Nanobody substitutions against an XRE family transcriptional regulator

An arginine sits on a loop of the target, between a proline and a lysine, offering a positive charge at the binding site. The target is an XRE family transcriptional regulator from unclassified Caudoviricetes, possibly a single domain of it, and the binder is a 119-residue nanobody.

Target sequence: MKLMSVGELLKDGYLEPSGMSLNELASKLEVSPSSLSRVITGKSVLTVEMAIKLESVWPRKAYTWLHHQLKHQLQEVGYYD

Starting nanobody: QVKLEESGGGLVQAGRSLRLSCAASEHLFSFLSMGWFRQAPGKERESVAVIDIPLDSPSYADSVKGRFTISRDNAKKTLYLQMNSLKPEDTAVYYCAALGLYPGSKWSWGQGTQVTVSS

This is the structural model for those sequences.
């Protein structure tokens, strides 16, 4: 069964329920809206730096974001059944 | 369809403790995350405590750190919130919530349980 991407998790699990716009979140993270948009759409990976910045917005720990991303990346290349 | 049912709320004096329970309709391993959220009158709903299920990793809002503990009993499909040293500002409706692992998953929410802390 296919996992959601880390971008989908961020968008659907956190951003949309919070009611914040992408621009508001980008401002809180001190990143450009385009950088954040690329992570949400899967065009860029979630970096360690950005995962740490997410702790300033939500209590979810950085390593849980990165762990989920790793599992999804491995699934995408067929590592898991 | 995920069902979540909170219990354990009530009226309690400041400084006392209360434990909330949340019974889930599925094994907890079906979820990416579970947590407790709260909403006081006239305020936005806020995260109180969340746990990453795969890593068994809890996180807490600053306002409750050291006083609240999130835990679970997988056999009973139940999430707990132990609330110690309660303050009047902890007064709110507390919601259990769970987020699935798969695309299209949304947070599922319980109906909420009222916690009222009197001074």
């Amino acid at each position: 069964m296919k996992l959601m991407s880390v971008g989908e998790l961020l968008k659907d699990g956190y951003l949309e329920p919070s009611g914040m716009s992408l621009n508001e979140l980008a401002s809180k993270l001190e990143v450009s809206p385009s950088s954040l948009s690329r992570v949400i759409t899967g065009k860029s990976v979630l970096t360690v730096e950005m995962a740490i910045k997410l702790e300033s917005v939500w209590p979810r720990k950085a390593y849980t974001w990165l762990h989920h991303q790793l599992k999804h990346q491995l699934q995408e290349v067929g590592y898991y059944d | 369809q995920v069902k979540l049912e909170e219990s354990g709320g009530g009226l309690v004096q400041a400084g006392r403790s209360l434990r909330l329970s949340c019974a889930a309709s599925e094994h907890l391993f079906s979820f990416l995350s579970m947590g407790w959220f709260r909403q006081a009158p006239g305020k936005e709903r806020e995260s109180v405590a969340v746990i990453d299920i795969p890593l068994d990793s809890p996180s807490y809002a600053d306002s409750v750190k050291g006083r609240f503990t999130i835990s679970r009993d997988n056999a009973k499909k139940t999430l707990y919130l132990q609330m110690n040293s309660l303050k009047p500002e902890d007064t709110a409706v507390y919601y259990c919530a769970a987020l699935g692992l798969y695309p299209g998953s949304k947070w599922s929410w319980g109906q909420g349980t009222q916690v009222t802390v009197s001074s």

All structures and effects on binding are computed rather than measured, reflecting how a structure prediction model judges the interface. Numbering is sequential along each chain, with no antibody scheme.

At the start, binder D52 in CDR2 forms a salt bridge with that arginine, target R60, while binder L55 rests on the adjacent target helix. CDR3 runs along the target's N-terminal residues, M1 to M4, and L32 in CDR1 touches target L9 and H68. This design is the current lead until a variant surpasses it.

Round 1. P54L is predicted to be deleterious. Binder P54, in CDR2, only grazes target H67, yet the leucine variant cannot be placed on the target with confidence. Proline restricts the backbone, so its value may lie in shaping the loop between binder D52 and L55.

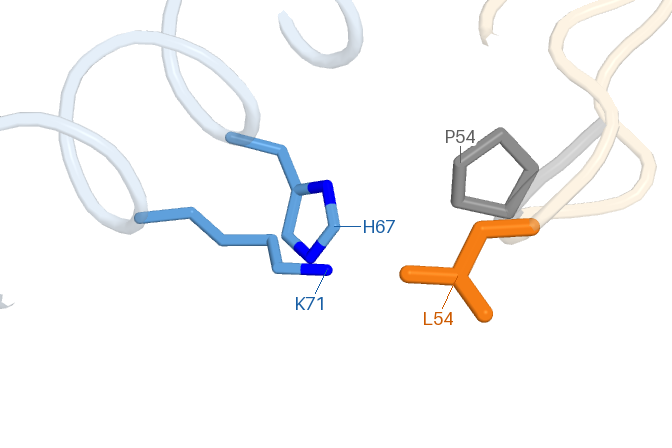
P54L beside target H67 and K71, with the old side chain in gray, the new one in orange and target residues in blue. These views use one predicted model apiece and draw its polar contacts as dashes; the discussion ignores those that don't recur across predictions.

Round 2. With D52T + L55Q + Y102Q, predicted affinity is lower. Threonine removes the charge that pairs with target R60, and polar glutamines replace both the leucine against target Y63, T64 and H67 and the ring against target M1, K2 and L3. No reliable pose emerges, and any of these changes could be responsible.

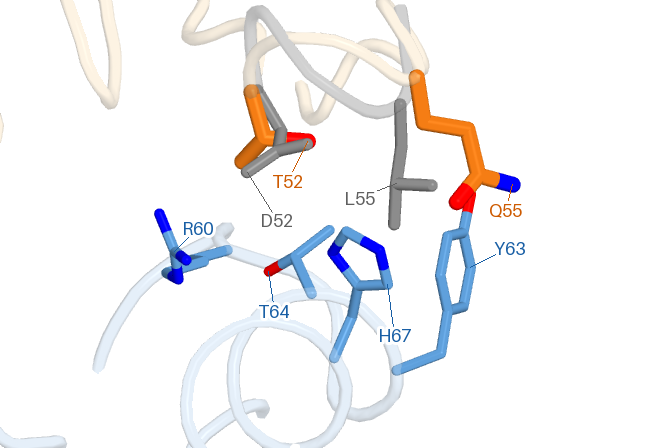
L55Q and D52T, with the variant laid onto the earlier design's pose, near target R60, Y63, T64 and H67.

Round 3. P54K + L99V + P103N lowers predicted affinity. In the current lead, binder L99 lies against target G13, and binder P103 against target L3 and M4. The variant's placement is uncertain, so its contacts are unknown. Removing a proline from both CDR2 and CDR3 may loosen the loops, though the shorter valine could also contribute.

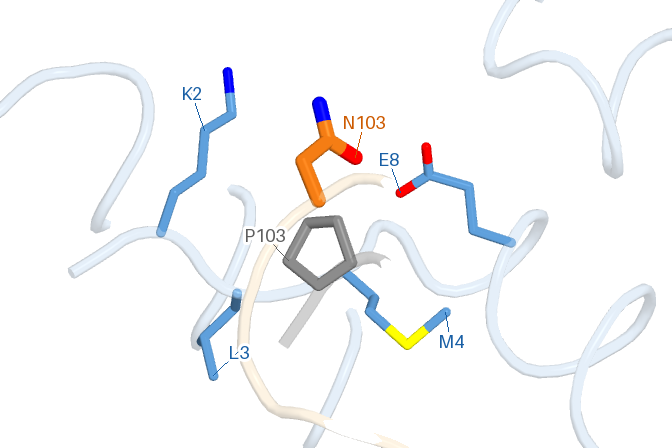
P103N with target K2, L3, M4 and E8.

Round 4. L101K gives much higher predicted affinity, and the variant becomes the current lead. At this CDR3 position, leucine and lysine both pack against target L3 and make a backbone hydrogen bond with target M4, so the contacts do not explain the gain. Possibly lysine's long carbon chain preserves the packing while its charged tip suits the surroundings better.

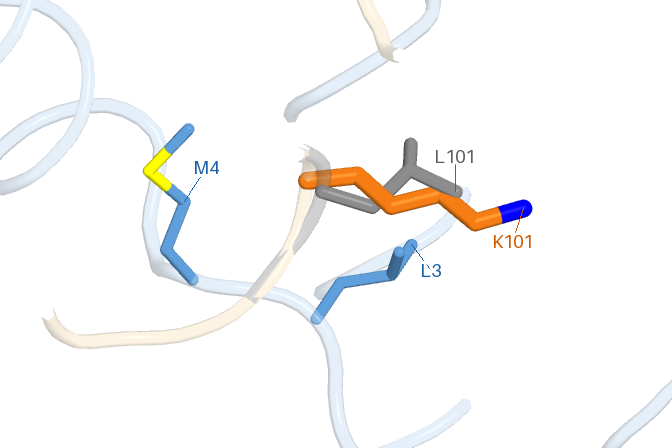
L101K beside target L3 and M4.

Round 5. D52L + S59F + K101L is predicted to be strongly deleterious. The binder gives up the acid facing target R60, the serine hydroxyl that bonds to the backbone of target P59, and the newly gained lysine. No dependable complex is modelled. Reversing round 4 probably accounts for part of the drop.

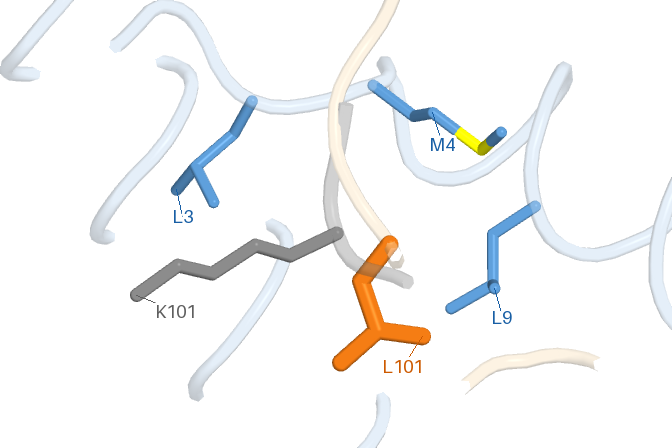
K101L with target L3, M4 and L9.

Round 6. L32I is predicted to be neutral and is not carried forward. Isoleucine keeps the CDR1 contacts with target L9 and H68 and also reaches target R60, with no evident benefit. This spot appears to accept either branching pattern in a hydrophobic side chain of this size.

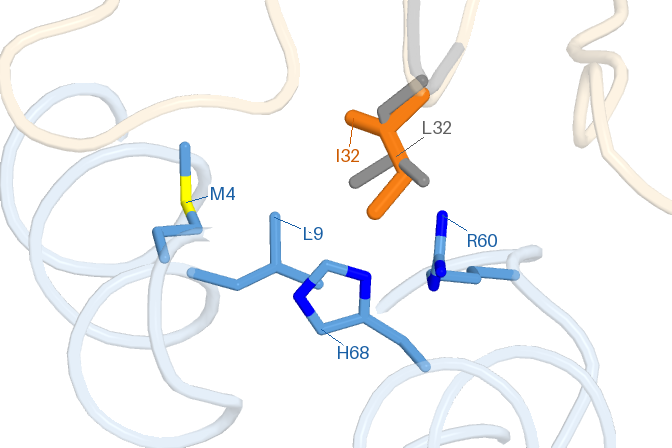
L32I among target M4, L9, R60 and H68.

Round 7. For K101F + Y102G, predicted affinity is far lower. Phenylalanine displaces the lysine beside target L3, and glycine leaves no side chain to cover target M1, K2 and L3. Glycine may also make CDR3 more flexible, but the pose is too uncertain to interpret, and neither substitution can be singled out.

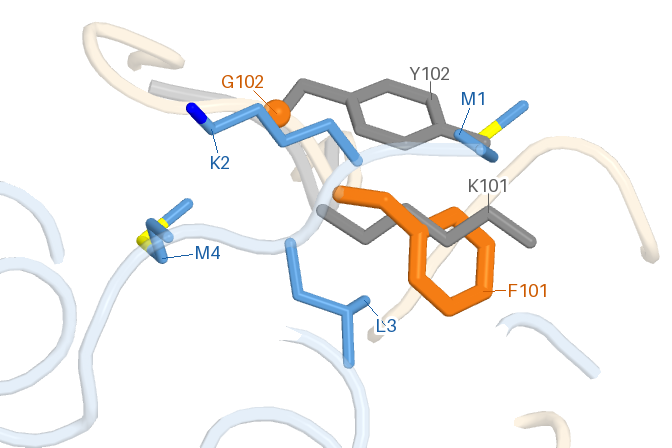
K101F and Y102G along target M1, K2, L3 and M4.

Round 8. D52E sharply lowers predicted affinity. Glutamate retains the salt bridge with target R60 and the contact with target T64, and binder S33 gains a hydrogen bond to that arginine. However, binder S47 parts from target P59, and binder L55 from target T64. In this background the extra methylene may shift how CDR2 sits, although those losses need not be the cause.

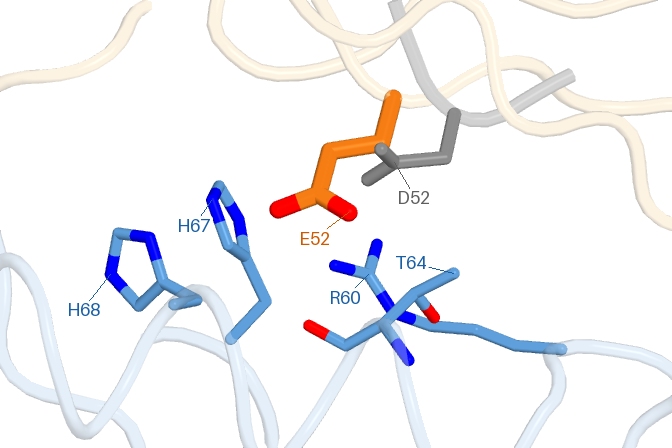
D52E with target R60, T64, H67 and H68.

Round 9. Y102F leaves predicted affinity about the same, and the current lead keeps its tyrosine. Phenylalanine covers target M1, K2 and L3 just as tyrosine does. This suggests that the ring supplies the useful contact and the hydroxyl adds little.

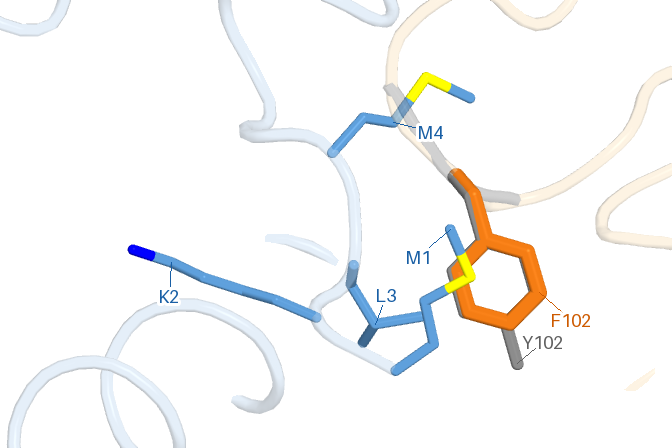
Y102F against target M1, K2, L3 and M4.

Round 10. F29D + P103R is predicted to be beneficial, and both join K101 in the current lead. Where proline touches target L3 and M4, arginine packs against target K2 and E8, forms a salt bridge with E8 and makes a backbone hydrogen bond with K2. Unlike proline, it has a backbone NH to donate. These gains plausibly outweigh the nearby positive charge of target K2. Binder position 29, in CDR1, has no lasting contact before or after, but a contribution from it cannot be excluded.

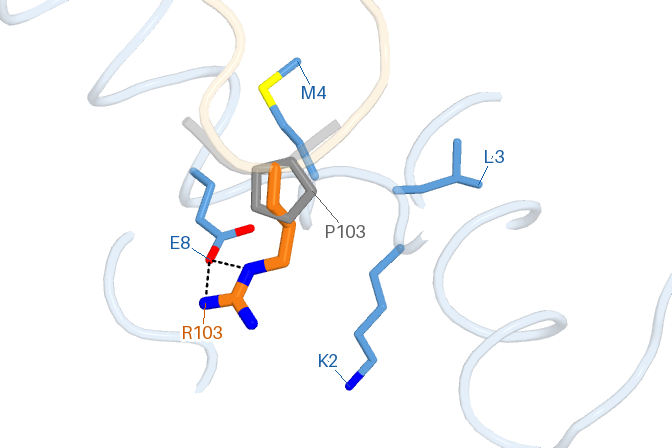
P103R beside target K2, L3, M4 and E8.

Round 11. Predicted affinity is much lower with D52L + R103H. Leucine cannot pair with target R60, and histidine, shorter than arginine and mostly uncharged, is a poor partner for target E8. The variant finds no convincing placement, consistent with the loss of salt bridges from both CDR2 and CDR3.

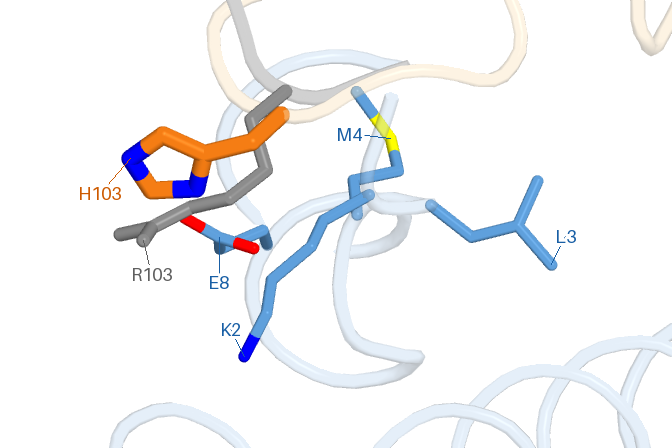
R103H with target K2, L3, M4 and E8.

Round 12. L32H + S59D + L99I is predicted to be highly deleterious. In the current lead, binder S59 hydrogen-bonds to the backbone of target P59 and K61, while binder L99 only brushes target M4, L9 and G13. Aspartate lacks serine's hydroxyl donor, and histidine brings polarity next to target L9. Either could hurt, but without a trustworthy pose this remains conjecture.

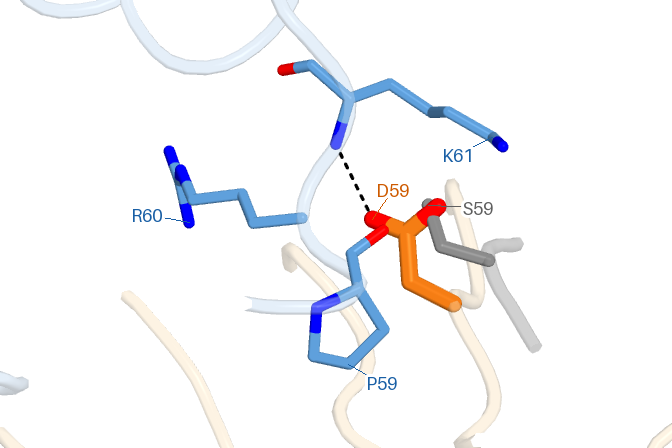
S59D beside target P59, R60 and K61.

Round 13. L55K + Y102W results in far lower predicted affinity. Lysine still touches target Y63 and H67 but loses T64. Tryptophan keeps the contacts with target M1, K2 and L3, while neighbouring binder R103 stops packing against target K2. The larger ring may disturb that arginine, or the target helix may disfavor a charge in place of leucine.

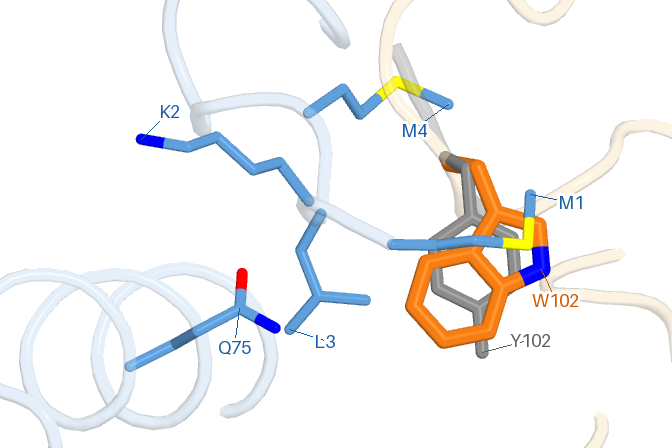
Y102W with target M1, K2, L3, M4 and Q75.

Round 14. With L32M + Y102F + R103Y, predicted affinity is much lower. Methionine loses target L9, and phenylalanine loses target K2. Binder Y103 keeps the backbone bond to target K2 and still touches target E8, but forms no salt bridge. New packing of binder L99 on target G13 and binder W107 on target Y14 does not compensate. Since Y102F alone is neutral in round 9, the other substitutions are likelier causes.

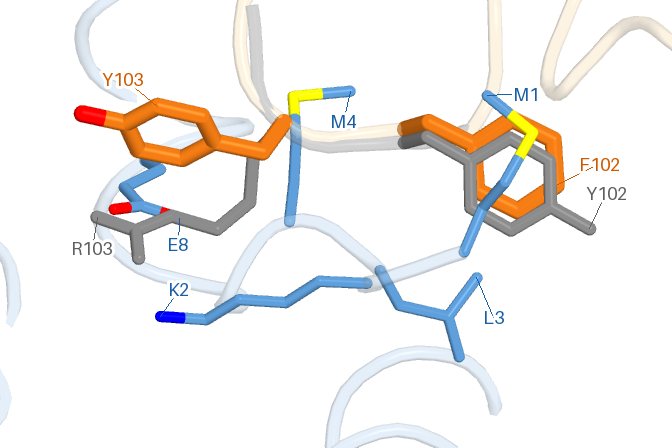
R103Y and Y102F along target M1, K2, L3, M4 and E8.

Round 15. The pair L55K + R103W is predicted to be strongly deleterious. It puts a charge where leucine meets target Y63, T64 and H67, and removes the charge that pairs with target E8. The variant's binding mode is unresolved, but the result echoes rounds 13 and 14, which include similar changes separately.

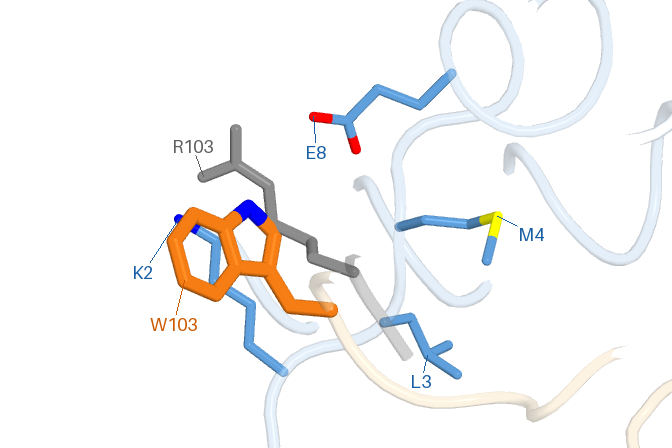
R103W near target K2, L3, M4 and E8.

Round 16. V50F + L55F + G100W greatly lowers predicted affinity. Binder F55 keeps leucine's helix contacts, and W100 reaches target M1 where glycine only skims target M4. Binder F50 loses valine's faint contact with target P59. Elsewhere, binder S47 leaves that proline, binder S59 loses its hydrogen bond to it, and binder S57 no longer packs against target Y63. The added bulk may push CDR2 out of position.

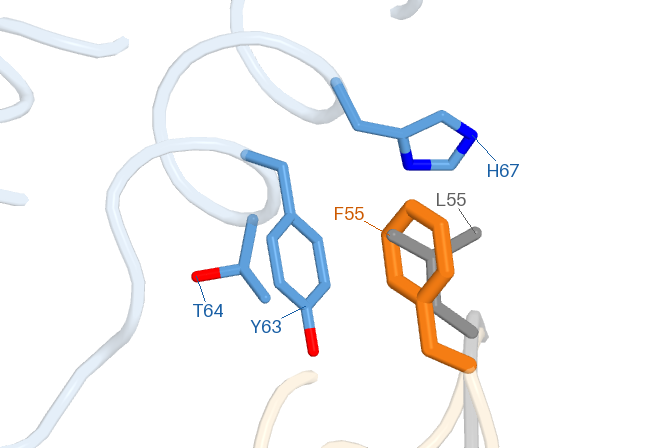
L55F against target Y63, T64 and H67.

Round 17. L32I + D52E + P58T gives higher predicted affinity, and all are kept. Binder I32 holds target L9 and H68, and binder E52 keeps the salt bridge and the target T64 contact while also packing against target R60. Binder T58 gives up proline's marginal contact with target K61, and binder P54 settles onto target H67. The packing lost in round 8 is lost again, as is the hydrogen bond from binder S59 to target P59, so contacts do not readily explain the opposite outcome. Removing the proline may let CDR2 accommodate glutamate, but I32 or the round 10 substitutions could also matter.

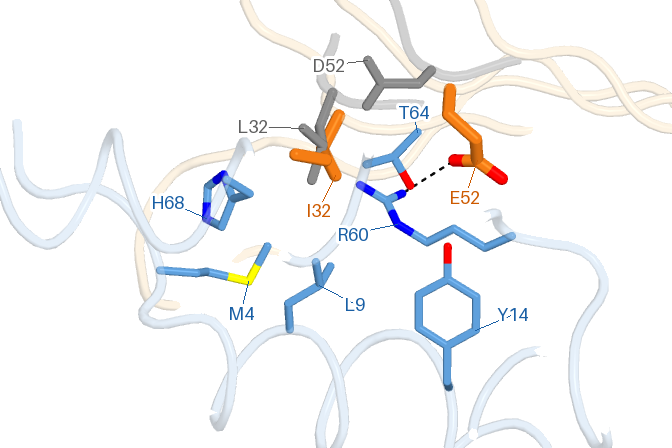
L32I and D52E with target M4, L9, Y14, R60, T64 and H68.

The best design overall comes from round 17 and carries F29D + L32I + D52E + P58T + L101K + P103R. Its predicted affinity is much higher than that of the start, and its interface is modelled with confidence.

Final nanobody: QVKLEESGGGLVQAGRSLRLSCAASEHLDSFISMGWFRQAPGKERESVAVIEIPLDSTSYADSVKGRFTISRDNAKKTLYLQMNSLKPEDTAVYYCAALGKYRGSKWSWGQGTQVTVSS

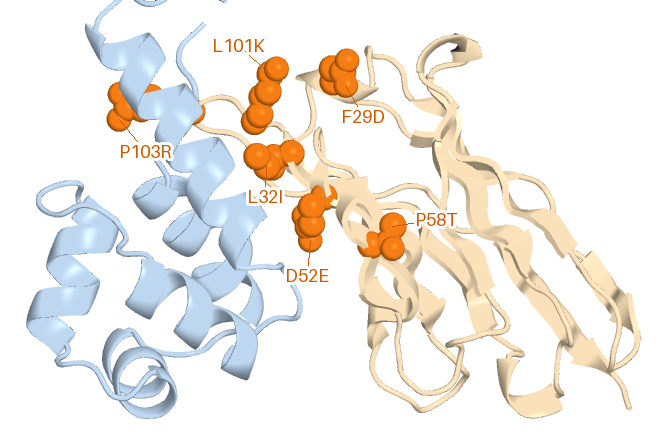
The whole final complex, with the target in pale blue, the binder in pale orange and side chains that differ from the start as orange spheres.

Along the target's N-terminal stretch, the predictions favor a positively charged CDR3 that makes backbone hydrogen bonds with target K2 and M4. Lysine at binder 101 is the clearest individual gain, despite ending up near target K71. Binder 102 suits tyrosine or phenylalanine, and 103 suits an arginine that reaches target E8. In the final model, binder K106 also pairs with target D12 and E16, and binder W107 bonds to the backbone of target G13, though neither is tested by substitution.

Across the rest of the site, the predictions favor an acid at binder 52 facing target R60, with the choice of aspartate or glutamate depending on the surrounding sequence. They also favor leucine or isoleucine at binder 32, and keeping binder P54, L55 and S59. Changes to avoid include removing the charge at binder 52 or 103, placing a polar residue at 55, and adding several bulky aromatics at once, although the evidence for each comes from combined substitutions.